# A nanobody against a Sphingobacterium 2Fe-2S protein

A cysteine sits among acidic side chains on a helix of the target, a 2Fe-2S iron-sulfur cluster-binding protein from Sphingobacterium. All structures and binding outcomes here come from computation rather than experiment.

Target sequence: MELINYKKVNIEVIDRDGSQKKNTIEINTEDNLMEVLKKSNYDMRATCGGMGLCADCHCEILSGFNNFPALTDQECETLDTLPMIFPKSRLACQIRTGIYLSNIKIRLINLL

Starting nanobody: QVQLVESGGGLVQAGGSLRLSCAASRRTSGIARMAWFRQAPGKEREFVAKIRLRYDVATYGDSVKGRFTISRDKGKNTVYLQMDSLKPEDTAVYYCAATERRRGGFYPEDYEYWGQGTQVTVSS

Computed backbone of the complex, before any changes:
């Protein structure tokens, strides 16, 4: 029987209304950042089921951007459907959870 | 109108390396993608690599992945193709291409600007 290990890290989130809150999230191999934010009660829609085909989970990485998983061609194509993006824009559903999320700061962006 | 000029082609032994350059005649501010294609005698033009200029994200054809690297110099309107571990089947005319379109980029039809091509010959 293997011991269950939970890794928790803190992230700062600026919601779409400008409110800022520090959140403790769990790192696991099955969740992406969108799913973790939903569990923390942020409004995260997933029209495409997290496949990177919609931009409902658009966020901006305010710190630690260079440590994130590399952008894929599909993510870039989806980001390009947005009327406005930022140099450090990402789709949260394309970001696997990992230790690199520790103490990062992100801002949630909504098309609506 | 953008003009593209390739350079760096030549003859090299198998296992060797070459670096191709593609210089744009003016700023690429309206260009979304630049790419390399190649055409061997008797074959259709094959996608080699592309780079999205906004994100600096590269994509490679399966036959060159791991051996070729596309990159660019933001300050000089120049795109490079570093070709390592060259094989005889890499022998072709290599073309630089550019497009203002933001989608696709895997087919020659997706590109409106083309260079004249530069010959790469890999001897066995």
């Amino acid at each position: 029987m293997e011991l269950i290990n939970y890794k928790k890290v803190n992230i700062e989130v600026i919601d779409r209304d400008g409110s800022q809150k520090k959140n403790t999230i769990e790192i696991n191999t099955e969740d992406n950042l969108m799913e973790v934010l939903k569990k923390s009660n942020y409004d995260m829609r997933a029209t495409c089921g997290g496949m990177g085909l919609c931009a409902d989970c658009h966020c901006e990485i305010l710190s630690g951007f260079n440590n994130f998983p590399a952008l894929t061609d599909q993510e870039c194509e989806t980001l390009d459907t947005l009327p406005m993006i930022f140099p450090k824009s990402r789709l949260a559903c394309q970001i696997r959870t990992g230790i690199y999320l520790s103490n990062i700061k992100i801002r949630l962006i909504n098309l609506l | 109108q953008v003009q593209l000029v390739e350079s760096g082609g030549g003859l090299v032994q198998a296992g060797g390396s070459l670096r191709l350059s593609c210089a744009a005649s003016r700023r690429t501010s309206g260009i979304a993608r630049m790419a390399w294609f190649r055409q061997a005698p008797g074959k259709e033009r094959e996608f080699v690599a592309k780079i999205r200029l906004r994100y600096d994200v590269a994509t490679y054809g399966d036959s060159v992945k791991g051996r070729f690297t596309i990159s660019r110099d933001k300050g000089k309107n120049t795109v490079y193709l570093q070709m390592d571990s060259l094989k005889p089947e890499d022998t072709a005319v290599y073309y630089c291409a550019a497009t203002e379109r933001r989608r696709g980029g895997f087919y020659p039809e997706d590109y409106e600007y083309w260079g004249q091509g530069t010959q790469v010959t890999v001897s066995s």

Numbering runs sequentially along each chain, without an antibody scheme. The target's cysteine, Cys76, is joined by helical Asp73, Glu77, Leu79 and Asp80, and by loop residues Leu71, Ile85, Phe86 and Pro87. Substitutions always refer to the binder.

## Trial 1: R54F/V57A

In comparison to the starting design, the binder carrying R54F/V57A shows a predicted loss of affinity. In CDR2, Arg54 forms a salt bridge with target Asp80 and rests against Ile85, while Val57 covers Leu71 and Cys76. The variant has no reliable pose, and neither substitution can be blamed individually.

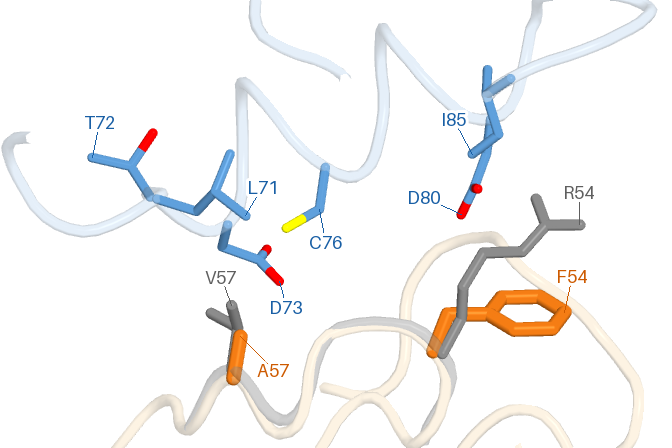
R54F/V57A laid onto the earlier pose near target Leu71, Cys76, Asp80 and Ile85, with old side chains gray, new ones orange and target residues blue. Dashes in these pictures mark polar contacts in a single prediction; the text follows the consensus of the predictions, so the two can differ.

## Trial 2: R54F/Y107S

After R54F/Y107S, predicted affinity is higher. Phe54 gives up the salt bridge but lies against target Ile85, Phe86 and Pro87, a nonpolar patch suited to an aromatic ring. CDR3 position 107 makes no lasting contact as either residue, though its contribution cannot be separated out. Both substitutions enter the running best.

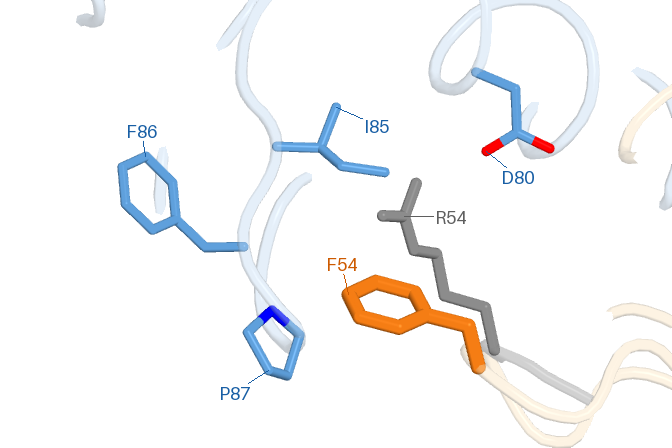
R54F with target Asp80, Ile85, Phe86 and Pro87.

## Trial 3: V57R

Predicted affinity after V57R: sharply reduced. Valine's contact with target Leu71 and Cys76 gives way to an uncertain pose. A long, charged side chain probably fits this nonpolar spot poorly.

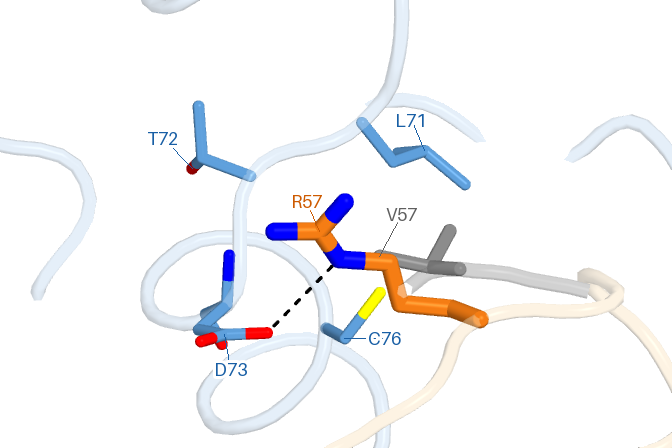
V57R beside target Leu71, Asp73 and Cys76.

## Trial 4: T59Y

In the event of T59Y, affinity is expected to fall steeply. Thr59 in CDR2 only grazes target Asp73, and with tyrosine the binder cannot be placed confidently. The ring may be too bulky for this edge of the interface.

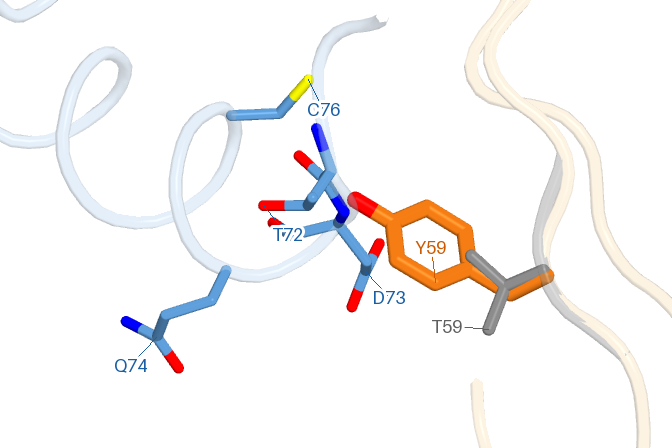
T59Y laid onto the earlier pose near target Thr72, Asp73 and Gln74.

## Trial 5: T59Y/G104K

Compared with the running best, the binder carrying T59Y/G104K shows a large predicted loss of affinity. Gly104 in CDR3 hydrogen-bonds to target Glu77 through its backbone; the variant has no dependable pose. T59Y is already damaging alone, so this says little about lysine.

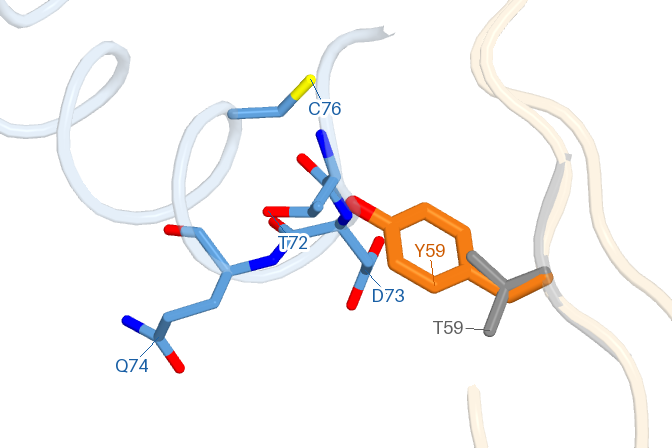
T59Y laid onto the earlier pose beside target Asp73, Gln74 and Cys76.

## Trial 6: R33I

After R33I, modelled affinity is higher. Arg33 in CDR1 merely brushes target Asp80, and isoleucine makes no sustained contact, so the contacts do not explain the gain. Ile33 is carried forward.

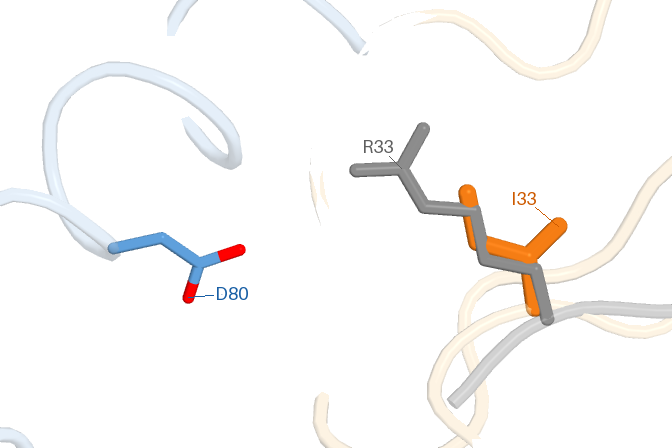
R33I near target Asp80.

## Trial 7: F54I

Predicted affinity after F54I: greatly reduced. Isoleucine loses the ring's hold on target Ile85, Phe86 and Pro87. Hydrophobicity alone seems insufficient, and the patch probably needs phenylalanine's reach and flat face.

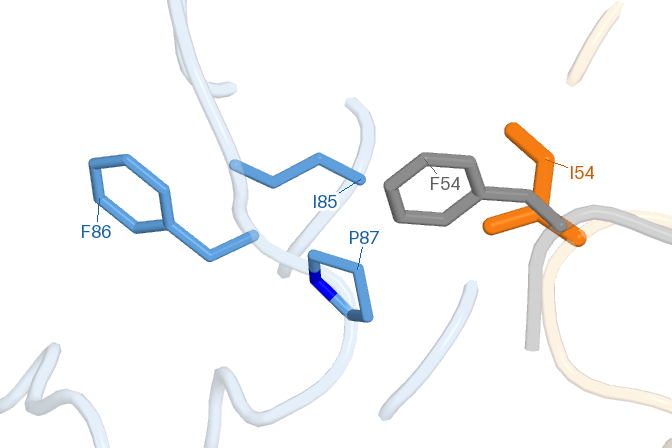
F54I facing target Ile85, Phe86 and Pro87.

## Trial 8: Y55V

With Y55V, affinity is expected to drop sharply. Tyr55 in CDR2 nestles against target Leu71, Cys76, Leu79, Asp80 and Ile85, and hydrogen-bonds to Asp80. Valine yields no settled pose, plausibly because it lacks both the broad ring and the hydroxyl.

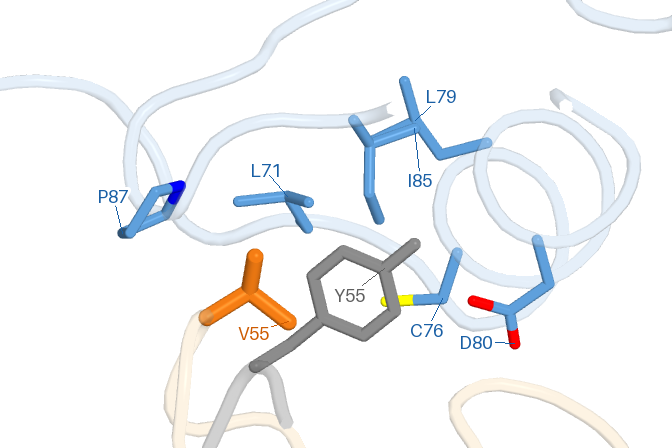
Y55V among target Leu71, Cys76, Leu79, Asp80 and Ile85.

## Trial 9: V57A

In comparison to the running best, the binder carrying V57A shows a predicted gain in affinity. Alanine touches target Leu71 and Cys76 more lightly than valine does. Meanwhile, binder Phe106 gains contact with target Asp73, and binder Tyr55 loses Ile85, suggesting that the smaller side chain lets the nanobody settle differently.

Ala57 joins the running best. The design now contains the pair that lost ground in trial 1, this time alongside Ile33 and Ser107, so the pair's effect appears to depend on the surrounding sequence.

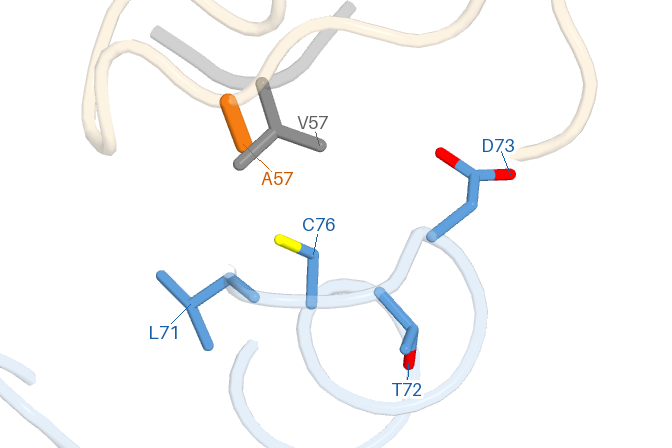
V57A beside target Leu71, Asp73 and Cys76.

## Trial 10: Y55K/R102Y

After Y55K/R102Y, predicted affinity is far lower, and the pose is uncertain. The pair removes Tyr55's ring and hydrogen bond, along with the salt bridge that CDR3 Arg102 now makes to target Asp80. Either loss could be responsible.

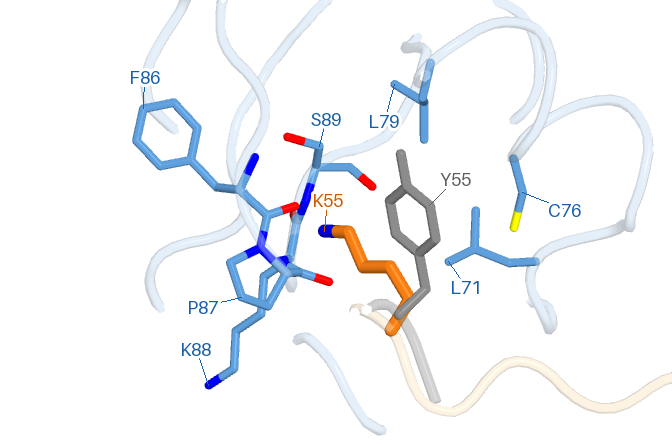
Y55K laid onto the earlier pose near target Leu71, Cys76, Leu79 and Pro87.

## Trial 11: Y55R

Computed affinity after Y55R: much reduced. Arginine could in principle pair with target Asp80, but no credible pose emerges. A flexible, charged chain probably cannot replace the ring against Leu71, Cys76 and Leu79.

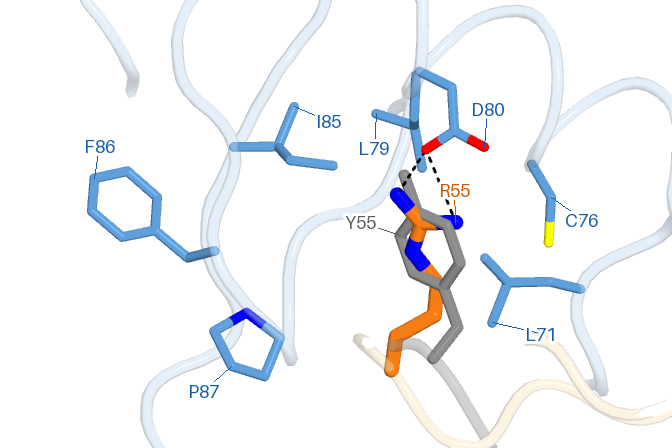
Y55R among target Leu71, Cys76, Leu79 and Asp80.

## Trial 12: K50R/Y55N

In the event of K50R/Y55N, affinity is predicted to decrease greatly. Lys50 in CDR2 forms a salt bridge with target Asp73, and arginine preserves its charge, whereas asparagine removes Tyr55's aromatic surface. The pose is unresolved. Earlier trials make position 55 the likelier cause, but K50R is not tested alone.

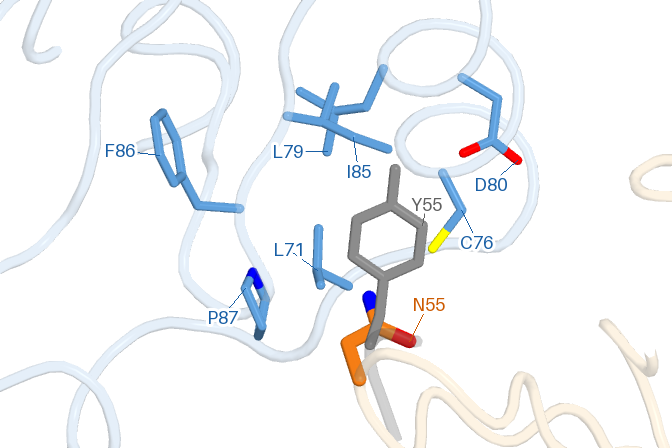
Y55N laid onto the earlier pose near target Leu71, Cys76, Leu79 and Asp80.

## Trial 13: Y55S

Against the running best, the binder carrying Y55S shows a large predicted loss of affinity and no reliable pose. Serine keeps a hydroxyl, but is probably too short to reach target Asp80 or cover Leu71, Cys76 and Leu79.

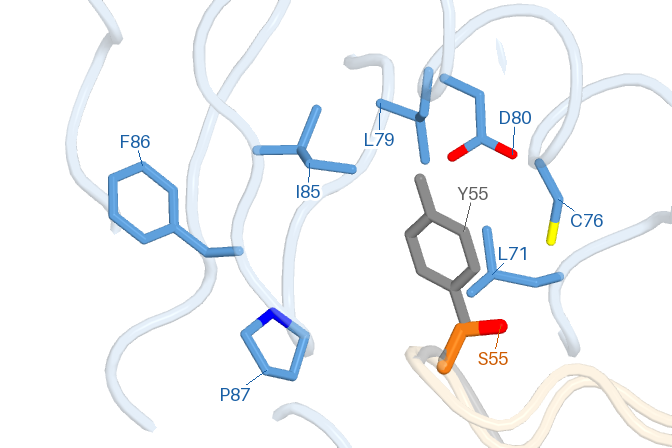
Y55S facing target Leu71, Cys76, Leu79 and Asp80.

## Trial 14: G104R

After G104R, predicted affinity is about the same. The hydrogen bond to target Glu77 persists, as befits a contact made by the backbone, and arginine adds no salt bridge. The running best keeps Gly104.

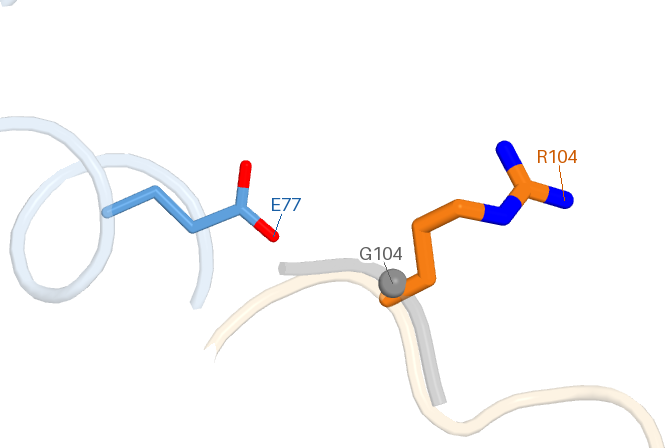
G104R beside target Glu77.

## Trial 15: R52E

Predicted affinity after R52E: severely reduced. Arg52 in CDR2 forms salt bridges with target Asp73, Glu77 and Asp80 while lying against Cys76. Glutamate leaves the pose undetermined, probably because it removes these bridges and brings negative charge to an acidic surface.

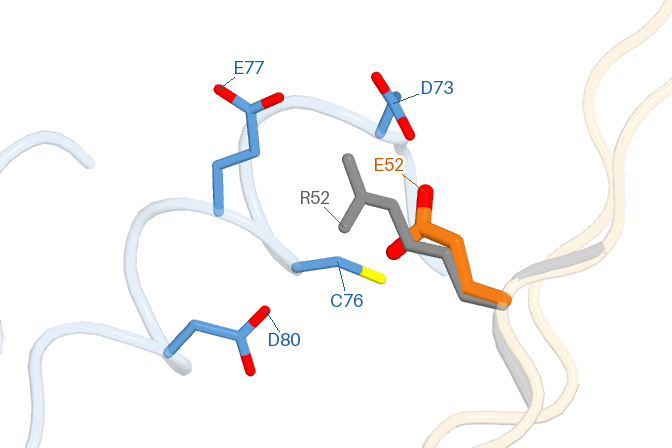
R52E laid onto the earlier pose among target Asp73, Cys76, Glu77 and Asp80.

## Trial 16: T59Q/G104P

With T59Q/G104P, affinity is expected to fall steeply, and no convincing pose remains. Glutamine lengthens the side chain near target Asp73. Proline constrains CDR3 and lacks the backbone NH that could donate a hydrogen bond to Glu77. Either change might account for the loss.

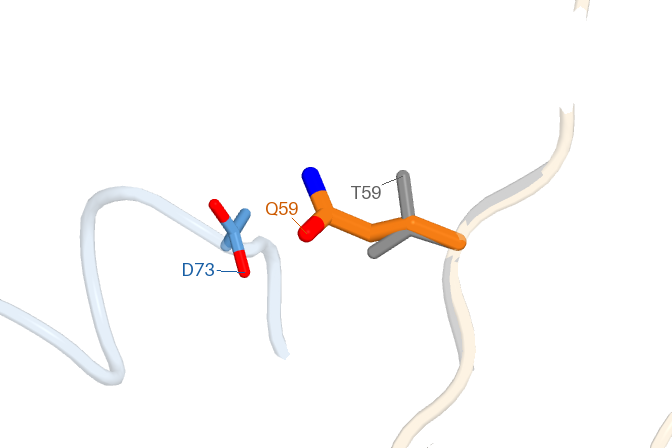
T59Q laid onto the earlier pose near target Asp73.

## Trial 17: R52I

Compared with the running best, the binder carrying R52I shows a large predicted loss of affinity, again without a dependable pose. Isoleucine adds no negative charge, so losing arginine's reach and its salt bridges to target Asp73, Glu77 and Asp80 appears damaging in itself.

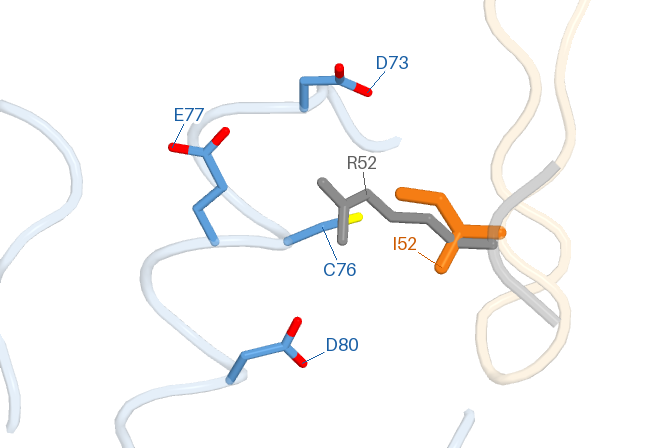
R52I among target Asp73, Cys76, Glu77 and Asp80.

## What this target wants

The best design is that of trial 9, carrying R33I/R54F/V57A/Y107S. Its modelled interface is confident, and it is predicted to bind far better than the start.

Final nanobody: QVQLVESGGGLVQAGGSLRLSCAASRRTSGIAIMAWFRQAPGKEREFVAKIRLFYDAATYGDSVKGRFTISRDKGKNTVYLQMDSLKPEDTAVYYCAATERRRGGFSPEDYEYWGQGTQVTVSS

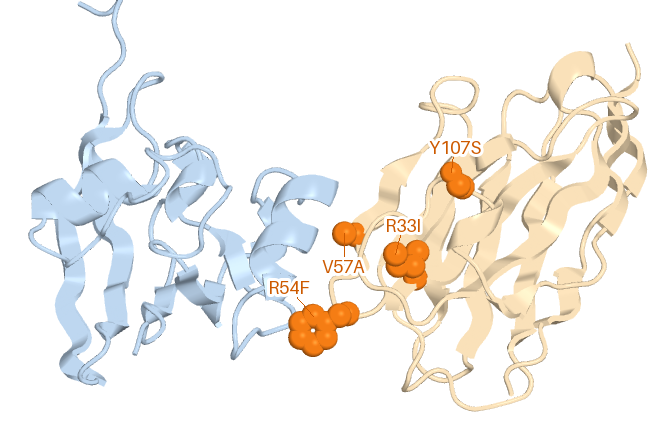
The final complex, with the target pale blue, the binder pale orange and side chains that differ from the start as orange spheres.

The predictions favor positive charge facing the target's acidic helix. Binder Arg52 spans Asp73, Glu77 and Asp80, and tolerates neither replacement tried. Binder Lys50, Arg102 and Arg103 pair with Asp73, Asp80 and Glu77 respectively, though their individual importance is untested. Also in CDR3, Phe106 rests on target Asp73, and position 104 bonds to Glu77 through its backbone as either glycine or arginine.

Beside these charges, the predictions favor aromatic rings: binder Phe54 on the Ile85–Pro87 loop, and binder Tyr55 over Leu71, Cys76 and Leu79, hydrogen-bonded to Asp80. In this background they also prefer small alanine at binder position 57 and, for unclear reasons, isoleucine at 33.

The changes they disfavor are removing either ring, replacing Arg52, and introducing bulk such as arginine at 57 or tyrosine at 59. Positive charge appears useful where it reaches a carboxylate, and costly where it displaces nonpolar packing.